The target is putative ABC transporter arginine-binding protein 2 from Escherichia coli.

Target sequence: AETIRFATEASYPPFESIDANNQIVGFDVDLAQALCKEIDATCTFSNQAFDSLIPSLKFRRVEAVMAGMDITPEREKQVLFTTPYYDNSALFVGQQGKYTSVDQLKGKKVGVQNGTTHQKFIMDKHPEITTVPYDSYQNAKLDLQNGRIDGVFGDTAVVTEWLKDNPKLAAVGDKVTDKDYFGTGLGIAVRQGNTELQQKLNTALEKVKKDGTYETIYNKWFQK

Starting minibinder sequence: MYYENIEGLDLEELFKALLRIMIAGAPDEEVLRRTREFRRRDSNEAFRLMDKYKDYIKRHGIDLEIYFNR

Co-folded model of the target and the binder:
């Protein structure tokens, strides 16, 4: 049996989320399915809190984690990653027409998910911004929409997804690509020592990037 | 050691207790449970404490990032 159990946190569109049929969907899911096809494996996905994902690998509850997870030196001490599958960045969003640069958010309230590098980034680099931590970006989005906060700072792909359906929201300034906070890209994590699966996934990833499969999946989830 | 009573600790004392169990090699599930309590109490101040103790954390090889969101 060639089953690869993936764990994710399906509250993070367009990477992963729960659709109307209660199924885990998104860019990460489609890409993982394409990789598993190349490996001749059946892939399954389970949903859990982000901070339990790496422990699930260590406890052998899953074989892989794919959850919009940045490759970082600290995480590499605990797990193996594939080569990067997505070049990550972050973005401020606010009300349409109200702010054009991050400097204008000085003294304003900006939401972040608690315990994230986004929270740390604002606190370190923009201490004049009032950081408002949320349990989920969905709650931060709702407060932004109702005017309780002035902006949100999150992964570019996530907050840009909001702009598709929310014409009263707009980007504030340019993408942020600081590698000290946002790493060198997103990776699929496997258990430390599982070099066989890491290599299979790396080879599959290279293949789908070359044959146009990656581009098709990317365009499905990230095109306007 | 990782059975310390954390009830009633202020946030800085809770953070120091977390560091002690990590140095002692406590199981990941116990560390995760305490990390969630630490974040829940006041996550902005939690990050300030992590920065305040960053040299200590680095010196002891403590890795808190795998237990924090994203």
């Amino acid at each position: 049996a060639e089953t690869i159990r993936f764990a994710t946190e399906a509250s993070y569109p367009p990477f992963e989320s729960i659709d109307a049929n209660n199924q885990i969907v998104g860019f990460d899911v489609d890409l993982a399915q394409a990789l598993c096809k190349e490996i001749d494996a059946t892939c399954t996905f389970s949903n859990q809190a982000f901070d339990s994902l790496i422990p699930s690998l260590k406890f052998r509850r899953v074989e892989a984690v794919m959850a919009g997870m940045d490759i970082t030196p600290e995480r590499e001490k605990q797990v193996l990653f594939t080569t990067p599958y997505y070049d990550n960045s972050a973005l401020f969003v606010g009300q349409q027409g109200k702010y054009t640069s991050v400097d204008q958010l000085k003294g304003k309230k900006v939401g972040v998910q608690n315990g994230t590098t986004h929270q740390k980034f604002i606190m370190d680099k923009h201490p004049e911004i009032t950081t408002v931590p949320y349990d989920s970006y969905q709650n931060a989005k709702l407060d932004l929409q109702n005017g309780r906060i002035d902006g949100v700072f999150g992964d570019t792909a996530v907050v840009t997804e909001w702009l598709k359906d929310n014409p009263k929201l707009a980007a504030v300034g340019d993408k942020v690509t600081d590698k000290d906070y946002f790493g060198t890209g997103l990776g699929i994590a496997v258990r430390q020592g599982n070099t066989e699966l890491q290599q299979k996934l790396n080879t599959a990833l290279e293949k789908v990037k070359k044959d146009g499969t990656y581009e098709t999946i990317y365009n499905k989830w990230f095109q306007k | 050691m990782y059975y310390e009573n954390i009830e009633g600790l202020d946030l800085e004392e809770l953070f120091k207790a977390l560091l002690r169990i990590m140095i002692a090699g406590a199981p990941d599930e116990e560390v995760l449970r305490r990390t969630r309590e630490f974040r829940r109490r006041d996550s902005n101040e939690a990050f300030r404490l992590m920065d305040k103790y960053k040299d200590y954390i680095k010196r002891h090889g403590i890795d808190l990032e795998i237990y924090f969101n994203r």

All structures and binding changes here come from computation, not experiment.

Binder D10 sits in a loop and D51 in helix 3; their contacts are unknown because the starting design cannot be placed reliably on the target. If D10S+D51N were the only difference from that design, would binding remain the same?

Prediction: Yes, roughly. Removing two negative charges leaves the placement uncertain, and the starting design remains the current lead.

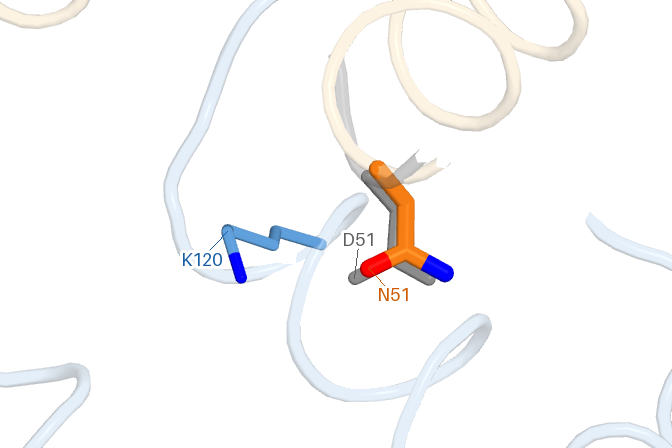
Binder D51N is shown with target K120, with the old side chain gray, the new one orange and target residues blue. Throughout, dashed lines are the polar contacts of just the one model drawn; the discussion ignores those that don't recur across predictions.

Say we engineer Y67R+R70F into the binder's C-terminal loop, where neither residue has a known partner. Gain, loss, or no real change in binding?

Prediction: Loss. The positive charge and aromatic ring effectively trade places, but there is no dependable model of the complex to explain the cost.

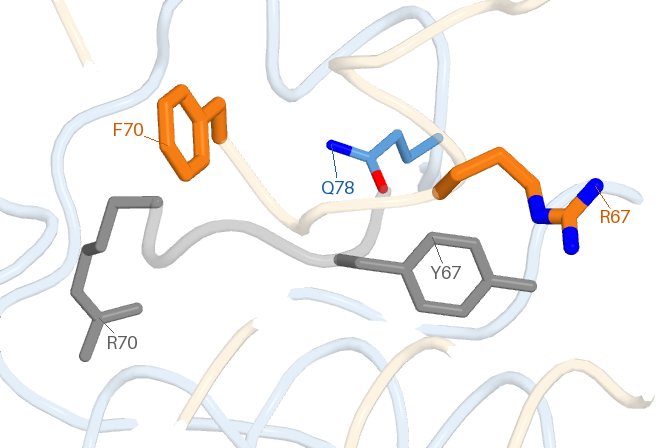
Binder Y67R+R70F is shown with target Q78, the old binder overlaid on the new pose.

Binder E65 and F68 share that loop, their contacts likewise unknown. Does the E65D+F68L mutant hold the target more tightly?

Prediction: Seemingly not; its grip loosens. The shorter acid or the missing ring may be responsible, though the placement remains unresolved.

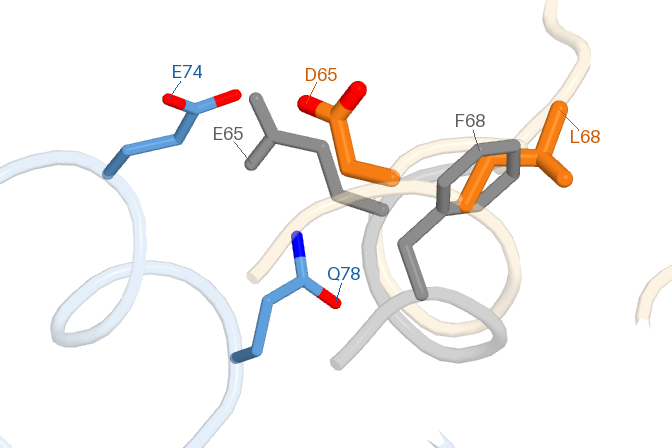
Binder E65D+F68L is shown with target E74 and Q78, the old binder overlaid on the new pose.

Binder N44, in helix 3, and loop residues I66 and F68 have no assignable partners. Should I prioritize N44L+I66S+F68L when choosing binders to make?

Prediction: No particular reason; binding is about unchanged. The helix gains a hydrophobic side chain and the loop loses hydrophobic bulk, without a clear binding mode emerging. The mutant is set aside.

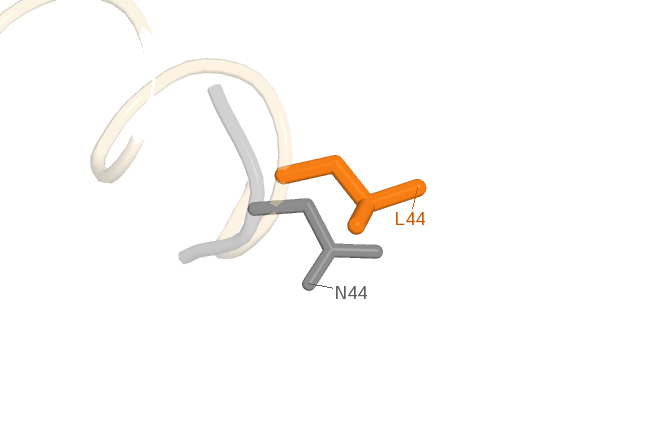
Binder N44L is shown with no target residue nearby, the old binder overlaid on the new pose.

Contacts are also undetermined for binder D28 and L32, in helix 2, and loop residue N69. If D28W+L32N+N69W were the only difference from the current lead, would binding remain the same?

Prediction: No, it would decrease. Two bulky tryptophans might fit poorly, or the leucine might be missed, but the model is too uncertain to say.

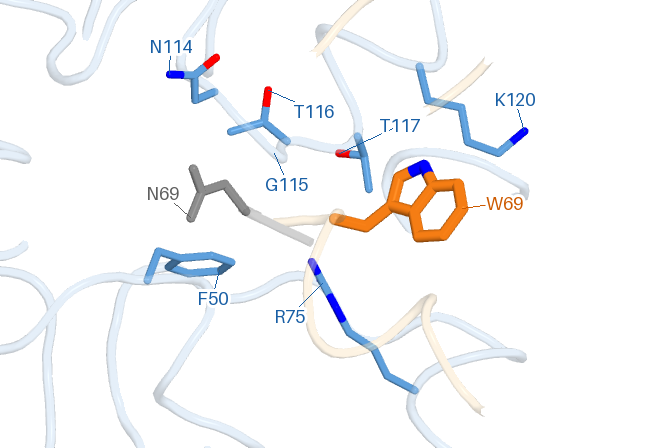
Binder N69W is shown with target residues including R75, N114, G115 and T116.

Say we introduce S43N+N69W+R70Q, replacing a helix 3 serine and the binder's last two residues, all without known contacts. Gain, loss, or no real change?

Prediction: Loss, with no trustworthy placement. Both mutants containing N69W fare worse, which casts suspicion on tryptophan here without isolating it.

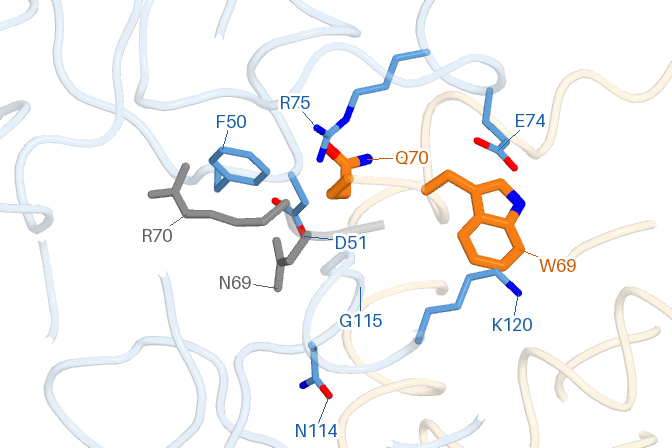
Binder N69W+R70Q is shown with target residues including F50, E74, R75 and N114.

Binder I62 and D63 lie in the loop after helix 3, their partners unknown. Does the I62L+D63N mutant hold on more tightly?

Prediction: Seemingly yes, slightly, and it becomes the current lead. The complex now has a defined arrangement. Binder N63 rests against target E74 and hydrogen-bonds to its backbone, while binder L62 makes no lasting contact. A neutral amide plausibly suits this acidic neighbor better than aspartate does, although neither substitution is tested alone.

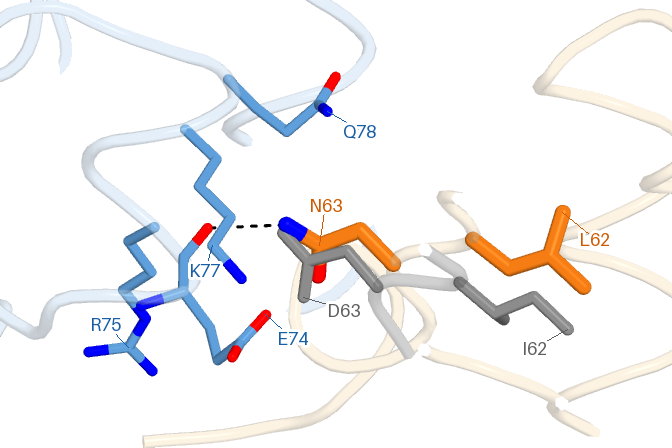
Binder I62L+D63N is shown with target E74, R75, K77 and Q78.

Binder Y2 (loop), A24 (helix 1) and H60 (helix 3) do not consistently touch the target. Should I prioritize Y2F+A24M+H60N?

Prediction: No particular reason; binding stays similar, perhaps because these positions are peripheral. The mutant's placement is uncertain, and the current lead stands.

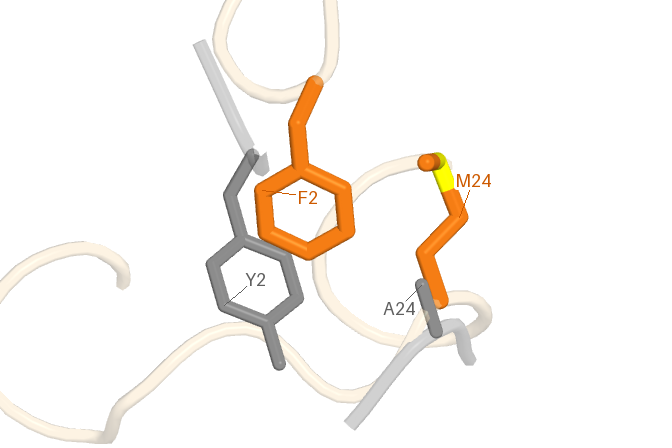
Binder Y2F+A24M is shown with no target residue nearby.

Neither binder R34, in helix 2, nor binder D51 has a steady partner on the target. If R34Y+D51N were the only difference from the current lead, would binding remain the same?

Prediction: No, it would decrease. The complex becomes poorly defined, and the contacts do not explain why.

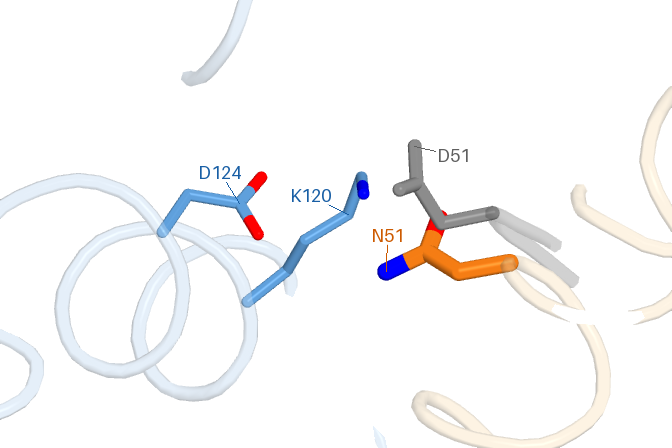
Binder D51N is shown with target K120 and D124.

In helix 2, binder L32 lies against target D51 and S52, while binder R39 forms a salt bridge with target D51 and a hydrogen bond with N114. Binder F68 rests on target G115. Say we make L32K+R39N+F68S: gain, loss, or no real change?

Prediction: Loss. The binder can no longer be placed reliably. Giving up two hydrophobic side chains and a salt bridge probably hurts, though their shares cannot be separated.

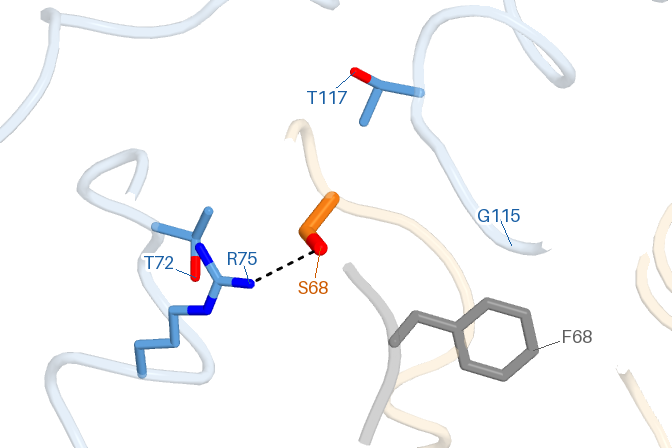
Binder F68S is shown with target T72, R75, G115 and T117, the old binder overlaid on the new pose.

Binder S43 hydrogen-bonds to target Q119. Binder N69 nestles against target G115 and T116, hydrogen-bonding through its side chain to the target's N114 backbone and through its backbone to target R75 and G115. Does S43L+N69Q tighten the hold?

Prediction: Seemingly not; the grip loosens greatly, and no clear arrangement survives. Leucine lacks serine's hydroxyl and glutamine carries its amide one carbon farther out, so either could disrupt closely fitted hydrogen bonds.

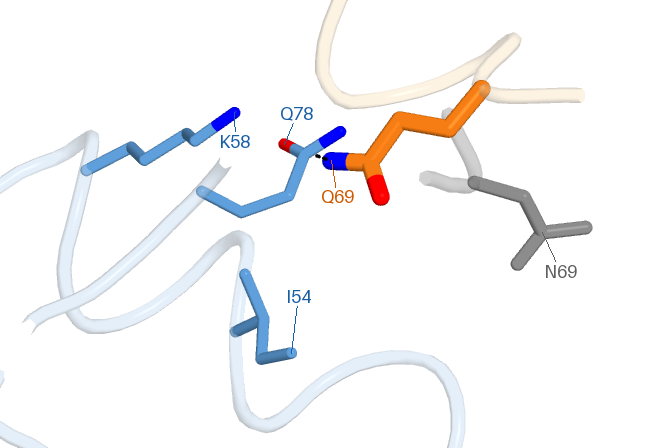
Binder N69Q is shown with target I54, K58 and Q78, the old binder overlaid on the new pose.

Binder T35, in helix 2, and binder D51 both lack persistent target contacts. Should I prioritize T35I+D51N?

Prediction: Yes; binding rises greatly, making this the current lead. Neither new residue steadily touches the target. Elsewhere, binder D28 gains contact with target P55, and binder F68 shifts from target G115 to T117 and K120. Hydrogen bonds from binder N69 to target R75 and binder R70 to target E9 disappear. The benefit may be indirect, perhaps because isoleucine suits a helix better than threonine. D51N brings no gain in its two earlier pairings, but that does not isolate T35I.

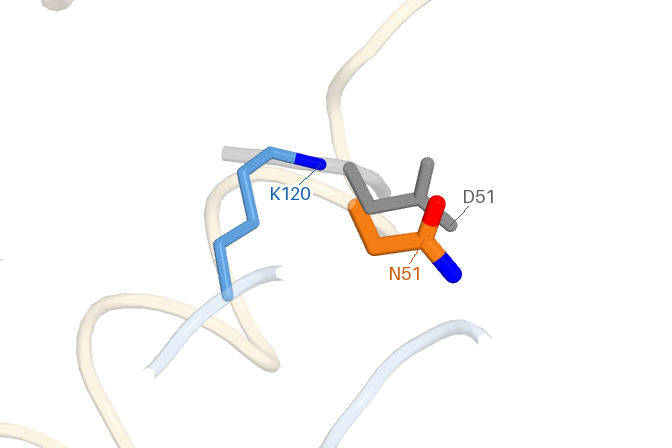
Binder D51N is shown with target K120.

Binder R39 now pairs with target D51 and leans on N114, while binder N63 keeps its contacts with target E74. If R39I+N63S were the only difference from the current lead, would binding remain the same?

Prediction: No, it would fall sharply. Binder I39 only grazes target N114 and G115, and binder S63 only brushes target E74 and Q78. Binder D28 and F68 also lose contacts, although binder R36 and N44 gain some with target D51 and T131, respectively. The missing salt bridge and hydrogen bond are the likely cause.

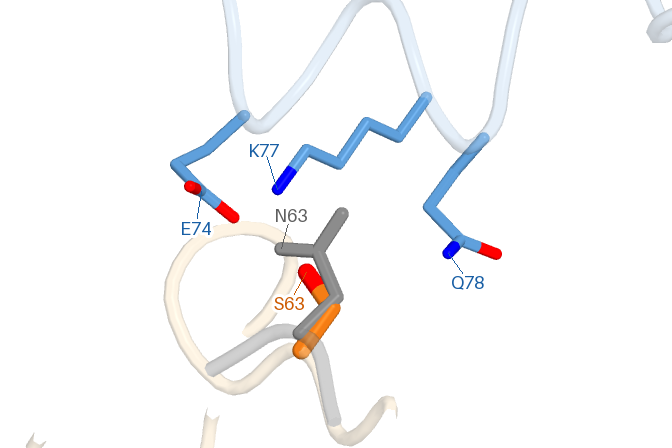
Binder N63S is shown with target E74, K77 and Q78.

Binder S43 hydrogen-bonds to target N114 and Q119, and binder F68 lies against target T117 and K120. Say we engineer in S43T+F68H. Gain, loss, or no real change?

Prediction: A large loss, leaving the placement uncertain. Threonine keeps the hydroxyl, but its extra methyl may crowd the site; the more polar histidine may also replace phenylalanine poorly.

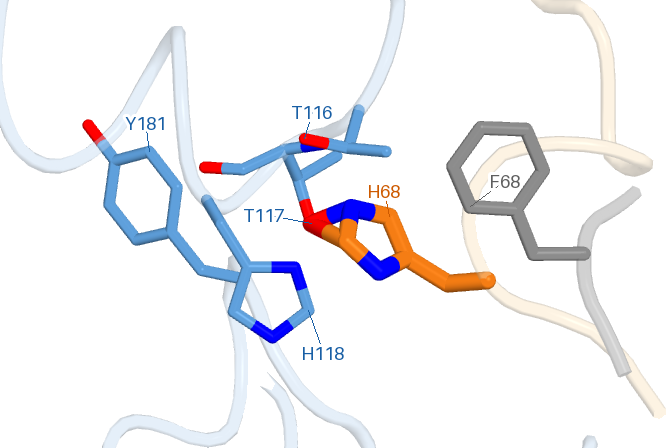
Binder F68H is shown with target T116, T117, H118 and Y181, the old binder overlaid on the new pose.

Binder loop residues Y3 and P27, like R34 in helix 2, have no regular target partner. Does the Y3F+P27S+R34Y mutant hold on more tightly?

Prediction: Seemingly yes, slightly, and it becomes the current lead. None of the new residues keeps in contact with the target. Binder R39 gains a backbone hydrogen bond to target N114, and binder N44 bonds to target T131, while binder D28 and Y67 lose packing against target K58 and P55, respectively. A subtle repositioning may account for the gain.

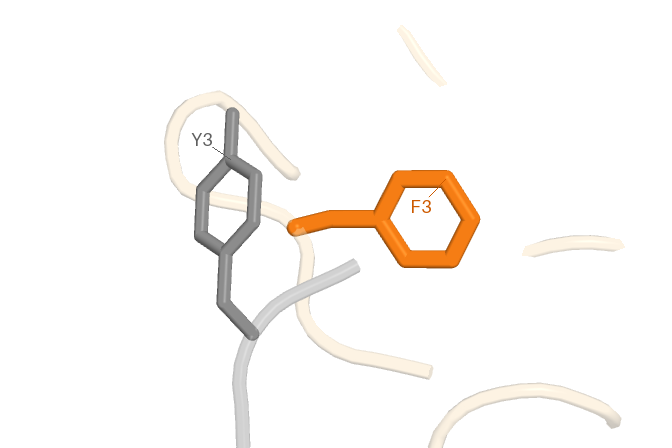
Binder Y3F is shown with no target residue nearby, the old binder overlaid on the new pose.

The best design overall carries Y3F+P27S+R34Y+T35I+D51N+I62L+D63N. Its interface is confidently modelled, and it is predicted to bind far better than the start.

Final sequence: MYFENIEGLDLEELFKALLRIMIAGASDEEVLRYIREFRRRDSNEAFRLMNKYKDYIKRHGLNLEIYFNR

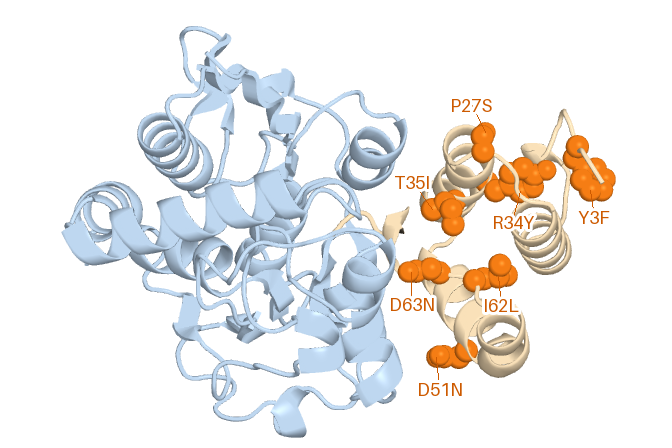
The final complex is shown with the target pale blue, the binder pale orange and side chains that differ from the start as orange spheres.

The predictions favor complementary charges on binder helix 2: R36 and R39 for target D51, and D28 for target K58, with the binder's hydrophobic L32 between them. On helix 3, they favor the small, polar S43 and N44 for hydrogen bonds to target N114, Q119 and T131. The binder's aromatic F47 covers target G115, Q119, K120 and M123, and in the final model binder N51 bonds to target D124.

In the binder's C-terminal loop, the predictions favor asparagines at 63 and 69 to engage the target backbone, E65 to hydrogen-bond with target T72, hydrophobic I66 and F68 for packing, and R70 to pair with target E9 and E16. They argue against enlarging binder S43 or N69, removing the charge of R39 or R70, or making F68 polar, although all these warnings come from combined substitutions. Once those contacts are in place, the predictions favor keeping them and varying positions that do not steadily touch the target.